# Nanobody variants against bacterial ribosomal protein uL23

The site on uL23, a protein of the bacterial large ribosomal subunit, posed a mixed chemical problem. Exposed hydrophobic side chains lay among glutamates and lysines, across helix, strand and loop. A binder had to cover the nonpolar surface while leaving the neighboring charges and backbone groups either paired or in contact with water.

Target sequence: MDSSYVIKKPLLTEKSTVEMETGRYSFEVDRRASKTDIKEAVEALYGVKVEGVQTQVRKERERRTRFGYVKPSPTKKAIVRLREGDVIELF

Starting nanobody (VHH) sequence: QLQLVESGGGLVQAGGSMRLSCAASGSGRIILMGWHRQAPGKQRELVAALFLGFELYDDSVKGRFTISRDNTKNTVYLQMNSLKVEDTAVYYCARLVLRGGRGEHYWGQGTQVTVSS

Predicted starting complex, target first:
Amino acid sequence: MDSSYVIKKPLLTEKSTVEMETGRYSFEVDRRASKTDIKEAVEALYGVKVEGVQTQVRKERERRTRFGYVKPSPTKKAIVRLREGDVIELF
Amino acid sequence: QLQLVESGGGLVQAGGSMRLSCAASGSGRIILMGWHRQAPGKQRELVAALFLGFELYDDSVKGRFTISRDNTKNTVYLQMNSLKVEDTAVYYCARLVLRGGRGEHYWGQGTQVTVSS
């Protein structure tokens, strides 16, 4: 999968900020992206080595509208753990 | 070690534009650069940040504010267009720096932005 489609945006929360101290970075990713796709995308995009990837797909319940049932698009979150010593720097 | 030097700010009429800048000096591996603001009687809130190669914006400023950087000067800018009275606040430059595996937040002294109608 093209790296530009894999990583949608970083997730910046109080929890994710603390997790960066242990080399863990949270992203919203394309729901079709595999763990391998995510690892390769992060390594290519940031020039770091990824040691682990955890993913979570969240599905929302169907909602009835006057036009029928509607399924919201599911979202996928990834937590990427970098090799000790690697950091994604801004500069 | 890390020092933040803010410039810009002041009084501007609604609909106007203003550019803030923040230069950093010192050492450290910078992982986030951004701007926060605090209006009278409100808590400090994130306005915009450069983080992990992305530009992040509060919904209230999307389409009006632009964050950017100059890598050669270790400087971040906030271009504020179509300013509204509600944008009146003290604006703080912020950095998140990772040092020895620990995250450290650094803040500027703040600069007043006042938008008059």

Residues are numbered sequentially along each chain, not by an antibody scheme. In the starting model, the nanobody's first binding loop, CDR1, lay mainly against the target's C-terminal tail, which ends in Leu90 and Phe91. CDR2 covered the region around target Pro10, and CDR3 reached target Met20 and Val87. None of these nanobodies was made or assayed; all structures and binding effects are predictions. Each round compared one substitution with the parent sequence, meaning the best design up to that point.

Round 1. Glycine 101 to valine added a branched side chain in CDR3, where the glycine only grazed target Glu21. Predicted binding was essentially unchanged, and the starting design remained the parent sequence. The valine was just as marginal a neighbor of Glu21, which suggested that the position lay too near the edge of the interface for the extra bulk to matter.

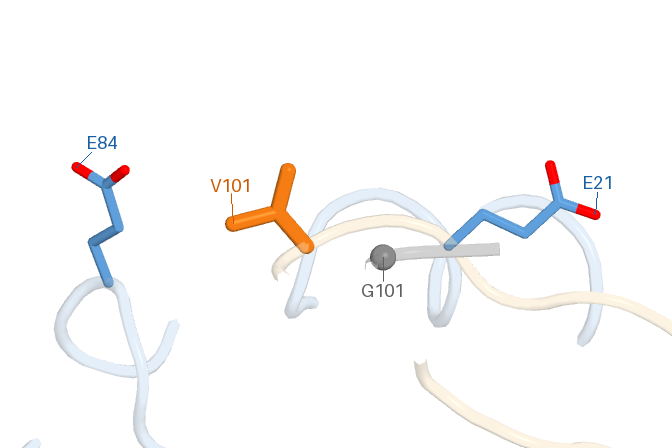
Glycine 101 to valine near target Glu21 and Glu84, with the old residue in gray, the new one in orange and the target's residues in blue. In every panel, a dashed line is a polar contact in that particular model; some don't hold up in repeat predictions, and the text doesn't count them.

Round 2. Leucine 96 to aspartate put a charge at a CDR3 position that had rested on target Met20. The variant came out about level in the prediction and was not kept. It could not be placed reliably on the target, so the contacts did not explain why so sharp a chemical change was tolerated.

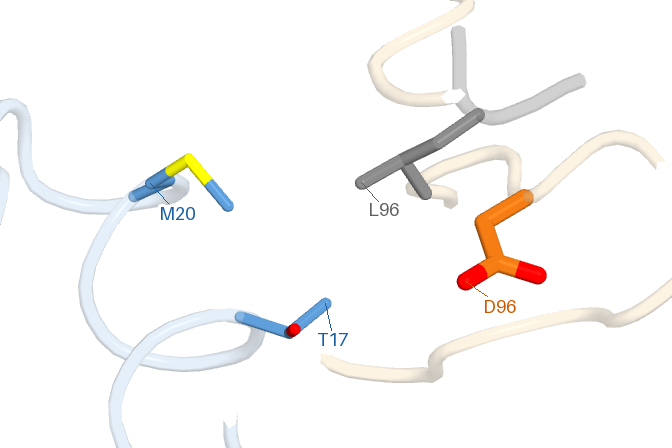
Leucine 96 to aspartate beside target Thr17 and Met20.

Round 3. Leucine 50 to isoleucine moved the branch point of a CDR2 side chain that touched target Leu90. The modelled interaction stayed about as strong, and the parent sequence was retained. The new contacts were uncertain, but the two isomers share size and hydrophobicity and may have served equally well.

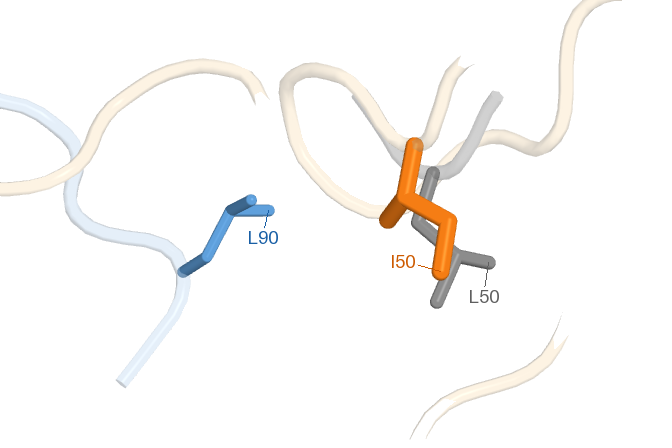
Leucine 50 to isoleucine beside target Leu90.

Round 4. Phenylalanine 54 to tryptophan enlarged a CDR2 ring that lay along target Ile7, Lys8, Lys9 and Pro10. Predicted binding hardly moved, so phenylalanine stayed. No dependable pose emerged, although either ring could plausibly cover a proline and the hydrocarbon stems of lysines.

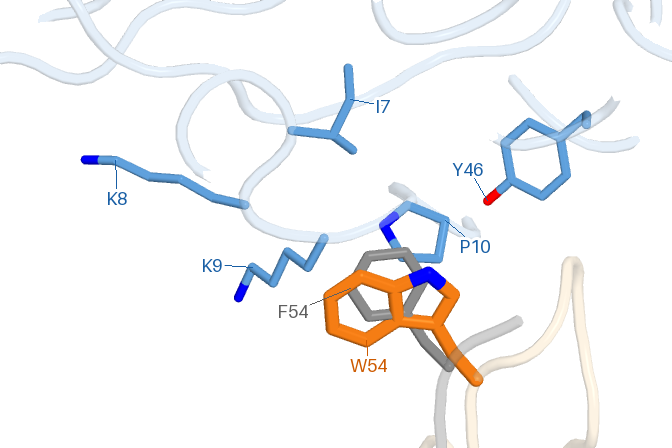
Phenylalanine 54 to tryptophan with target Ile7, Lys8, Lys9, Pro10 and Tyr46.

Round 5. Isoleucine 30 to valine shortened a CDR1 residue that contacted target Leu90 and Phe91 and made a backbone-to-backbone hydrogen bond with Leu90. The modelled interface was neither better nor worse to any clear degree, and the substitution was dropped. The variant's placement was unresolved, but valine keeps the beta-branching of isoleucine and might have supported the same backbone pairing.

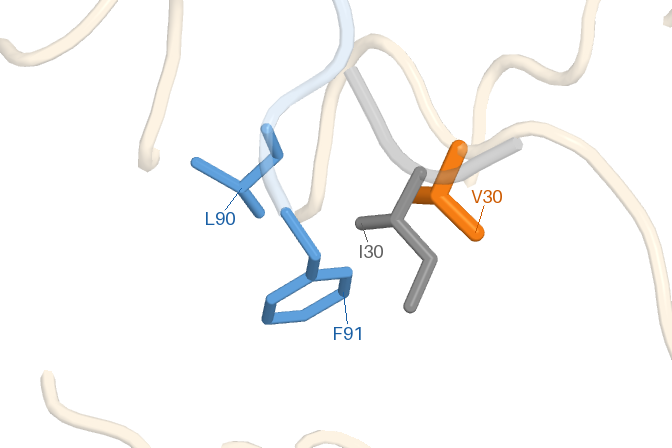
Isoleucine 30 to valine next to target Leu90 and Phe91.

Round 6. Phenylalanine 54 to aspartate exchanged the ring lying along target Ile7 through Pro10 for a small acid. This variant came out behind in the prediction and was set aside. It gave no trustworthy pose. Since tryptophan had been tolerated, the stretch appeared to favor a broad nonpolar face over a countercharge for its lysines.

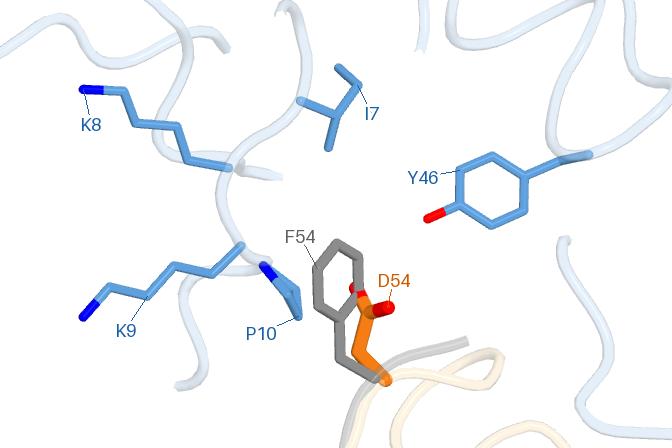
Phenylalanine 54 to aspartate, laid onto the parent's pose, with target Ile7, Lys8, Lys9, Pro10 and Tyr46.

Round 7. Phenylalanine 51 to valine shrank a CDR2 side chain that spanned target Pro10, Leu12 and Met20. Predicted binding was reduced, and the parent sequence stood. Valine's contacts could not be established, but it was probably too short to bridge those residues, despite being hydrophobic.

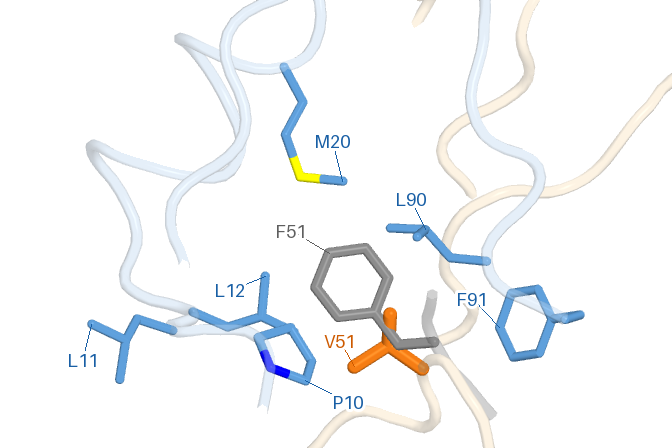
Phenylalanine 51 to valine among target Pro10, Leu11, Leu12, Met20, Leu90 and Phe91.

Round 8. Leucine 32 to aspartate placed a carboxylate in CDR1, where the leucine had leaned against target Leu12. The modelled interaction got weaker, so leucine was kept. With no reliable structure to inspect, the likely reason was the loss of a nonpolar contact together with the cost of stripping water from a charge.

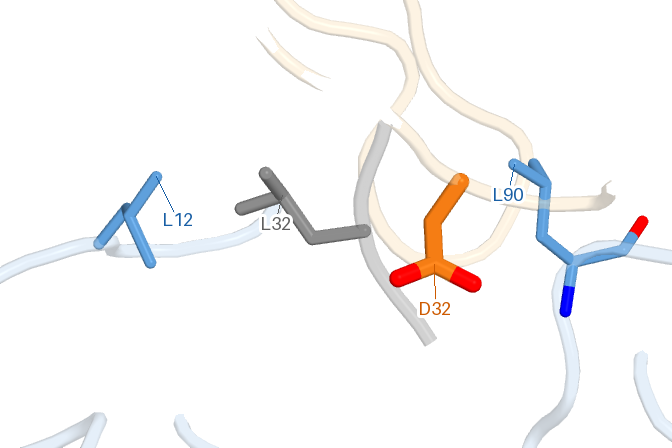
Leucine 32 to aspartate, superimposed on the parent's pose, near target Leu12 and Leu90.

Round 9. Leucine 98 to tyrosine introduced a ring and a hydroxyl at a CDR3 position that touched target Val87. The modelled interface improved greatly, and this variant became the parent sequence. Tyr98 kept the Val87 contact, lay against target Gly85 and hydrogen-bonded to its backbone. Elsewhere, binder Ile31 met target Tyr25, binder Leu32 reached target Met20, and binder His36 hydrogen-bonded to target Glu14. Binder Arg29 left Val87, while binder Leu52 lost its Tyr25 contact and its backbone hydrogen bond to target Tyr46. Tyrosine probably suited a loop offering both nonpolar surface and exposed backbone, though the wider rearrangement may also have contributed.

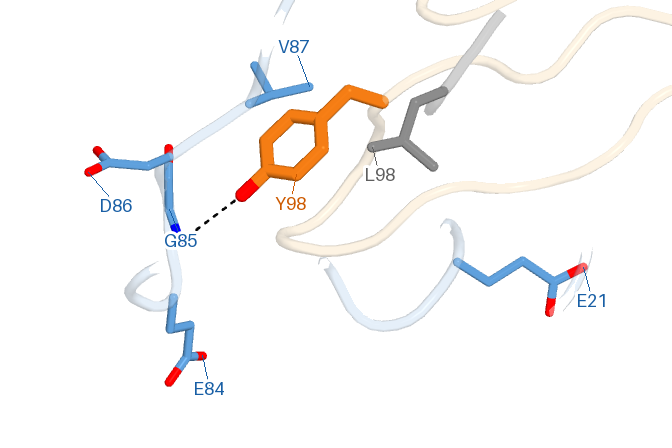
Leucine 98 to tyrosine with target Glu21, Glu84, Gly85, Asp86 and Val87.

Round 10. Isoleucine 31 to histidine put a polar ring at the CDR1 position now seated against target Tyr25 and Val87. Predicted binding was sharply reduced, and the substitution was discarded. The pose was uncertain, but a flat imidazole that needs hydrogen-bond partners may have fitted this largely nonpolar spot poorly.

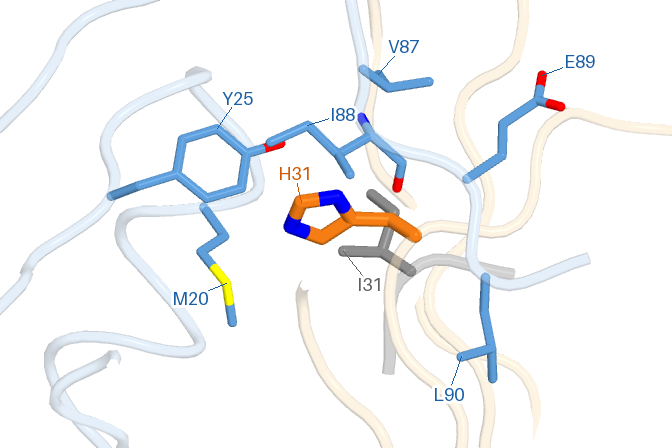
Isoleucine 31 to histidine among target Met20, Tyr25 and Val87 through Leu90.

Round 11. Leucine 52 to isoleucine reshaped a CDR2 side chain in contact with target Pro10, Phe27, Tyr46 and Ile88. The variant came out ahead in the prediction, and Ile52 joined Tyr98 in the parent sequence. Isoleucine kept those contacts apart from Phe27, and binder Phe54 regained contact with target Lys9. The altered branching may have settled the loop more favorably, since the residue's own contacts did not account for the gain.

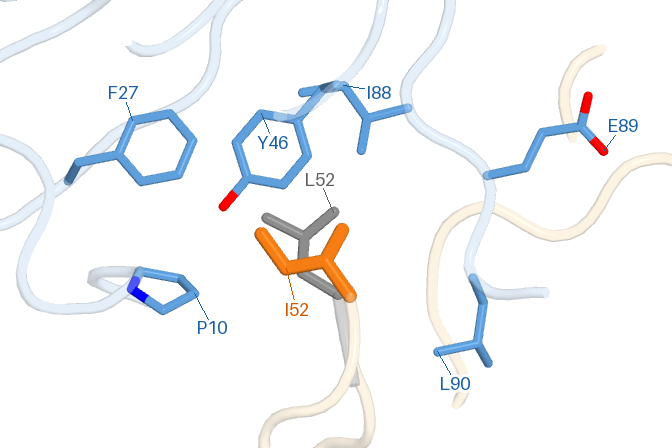
Leucine 52 to isoleucine with target Pro10, Phe27, Tyr46 and Ile88 through Leu90.

Round 12. Isoleucine 30 to methionine put a longer, unbranched side chain on the residue that lay against target Leu90 and paired with its backbone. The modelled interface deteriorated badly, so isoleucine remained. No clear binding geometry was obtained. Given that valine had been neutral in an earlier parent, beta-branching may have helped hold this backbone in an extended shape suited to pairing.

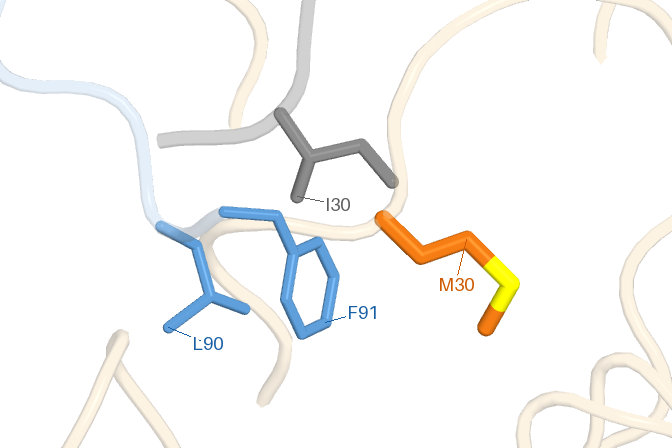
Isoleucine 30 to methionine, laid onto the parent's pose, beside target Leu90 and Phe91.

Round 13. Histidine 105 to tyrosine enlarged a CDR3 residue that touched target Thr17 and Glu21 and hydrogen-bonded to the latter. The modelled interaction became much weaker, and histidine was retained. Tyr105 contacted only Thr17. Binder Leu32 also lost target Met20, and framework Arg44 of the binder lost its packing and salt bridge with target Glu14. The larger ring apparently could not reproduce the hydrogen bond and may have disturbed the fit along the helix.

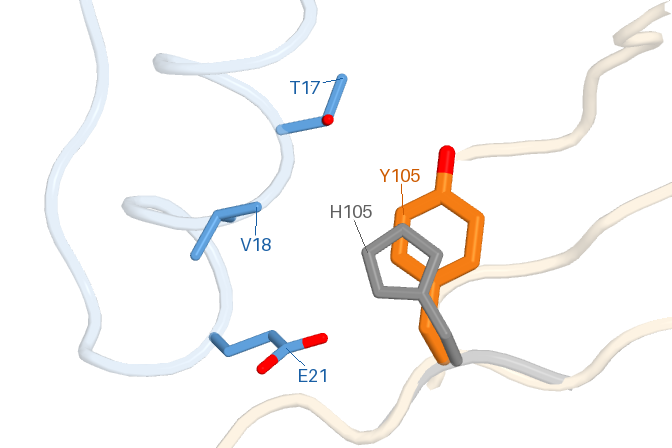
Histidine 105 to tyrosine with target Thr17, Val18 and Glu21.

Round 14. Arginine 29 to leucine removed the charge from a CDR1 residue that lay against target Glu89 and formed a salt bridge with it. The variant fell far behind in the prediction and was not carried forward. Its contacts remained unknown, but leucine could not form that salt bridge, which was the likely cost.

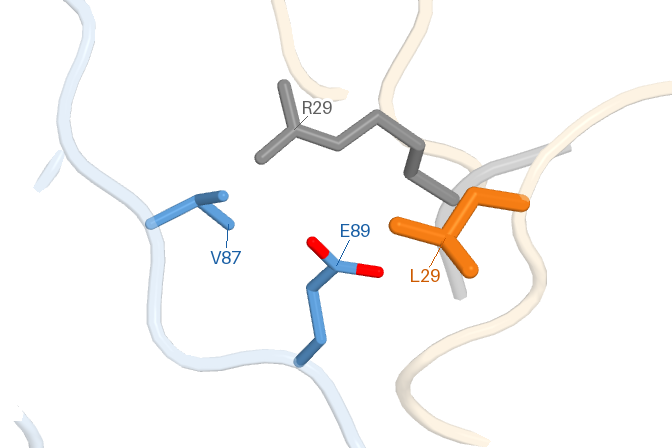
Arginine 29 to leucine, overlaid on the parent's pose, near target Val87 and Glu89.

Round 15. Arginine 29 to serine replaced the same partner of target Glu89 with a small polar residue. Predicted binding was greatly reduced, and arginine stayed. This variant also lacked a reliable pose. As nonpolar and polar replacements had both fared poorly, the position seemed to need arginine's charge, its reach or both.

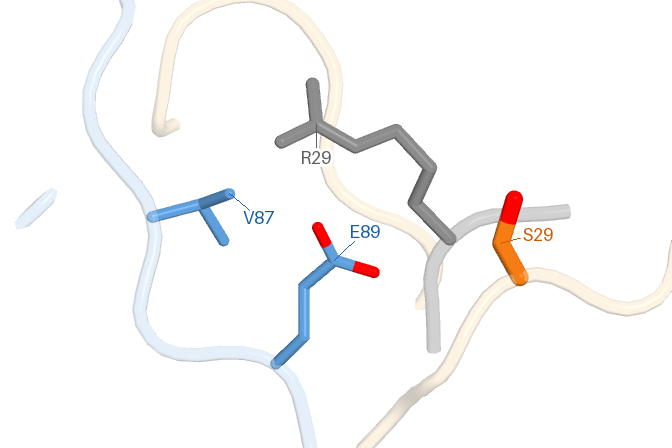
Arginine 29 to serine, overlaid on the parent's pose, near target Val87 and Glu89.

Round 16. Leucine 56 to glycine deleted a CDR2 side chain that rested on target Pro10 and Leu12. The modelled interaction got stronger, and Gly56 entered the parent sequence. Glycine only brushed Leu12, but binder Phe54 now reached that residue and binder Leu32 gained target Thr17, while binder Ile52 lost target Ile88. Less bulk or greater backbone freedom may have let the neighboring residues seat better.

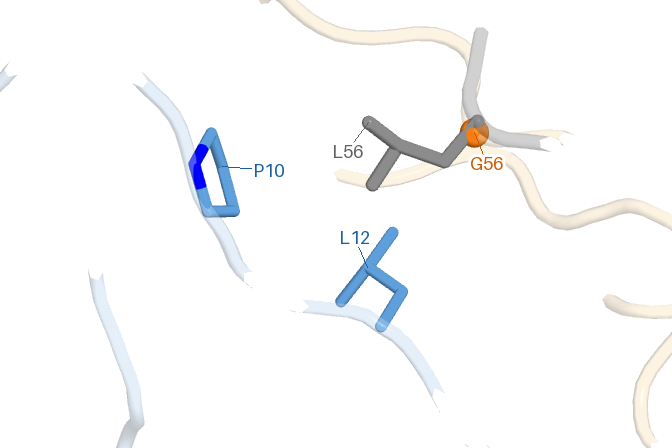
Leucine 56 to glycine beside target Pro10 and Leu12.

Round 17. Isoleucine 31 to glycine deleted the CDR1 side chain that lay against target Tyr25 and Val87. The modelled interface deteriorated severely, and the parent sequence was kept. Gly31 merely skimmed target Ile88, Glu89 and Leu90. Binder Leu96 gained target Glu21 and binder Tyr98 hydrogen-bonded to Tyr25, but binder Leu32, Met33 and Arg44 lost contacts with target Leu12, Leu90 and Glu14, respectively. Together with the histidine result, this suggested that position 31 needed well-fitting nonpolar bulk.

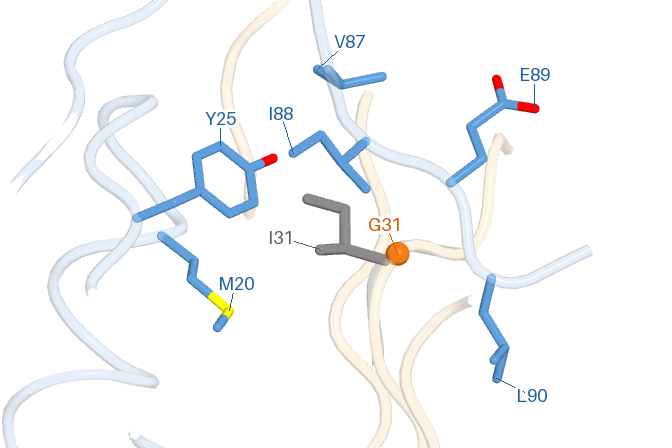
Isoleucine 31 to glycine among target Met20, Tyr25 and Val87 through Leu90.

The best design of the series came from round 16 and combined leucine 98 to tyrosine, leucine 52 to isoleucine and leucine 56 to glycine. It came out far ahead of the start in the prediction, and its interface was modelled with confidence.

Final sequence: QLQLVESGGGLVQAGGSMRLSCAASGSGRIILMGWHRQAPGKQRELVAALFIGFEGYDDSVKGRFTISRDNTKNTVYLQMNSLKVEDTAVYYCARLVYRGGRGEHYWGQGTQVTVSS

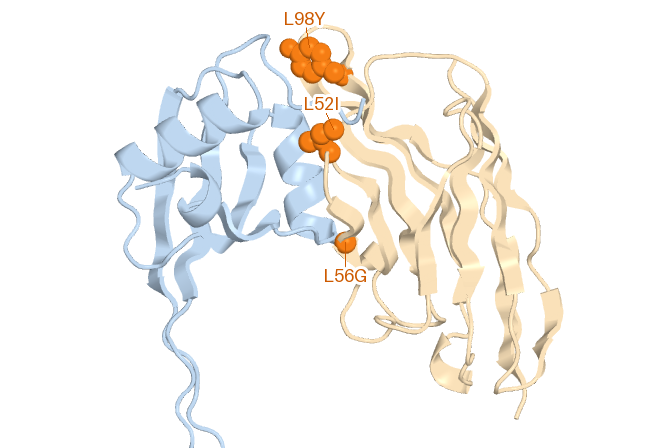
The whole final complex, with the target in pale blue, the binder in pale orange and the side chains that differ from the start as orange spheres.

Overall, the predictions favored a binder that held the target's C-terminal tail through both polar and nonpolar contacts. Binder Arg29 paired with target Glu89, a beta-branched residue at binder position 30 paired with the backbone of target Leu90, and binder Ile31 covered target Tyr25 and Val87. Binder Tyr98, which gave the largest predicted gain, added a hydrogen bond to the backbone of target Gly85. Around target Pro10, Leu12 and Met20, the models favored leucine at binder position 32 and aromatic rings at 51 and 54, supported by isoleucine at 52 and glycine at 56. The helix glutamates had polar partners, with binder His105 at target Glu21 and binder His36 and Arg44 at target Glu14, although those two framework residues were never varied.

The predictions disfavored aspartate at binder positions 32 and 54, a small side chain at 51, uncharged residues at 29, methionine at 30, histidine or glycine at 31, and tyrosine at 105.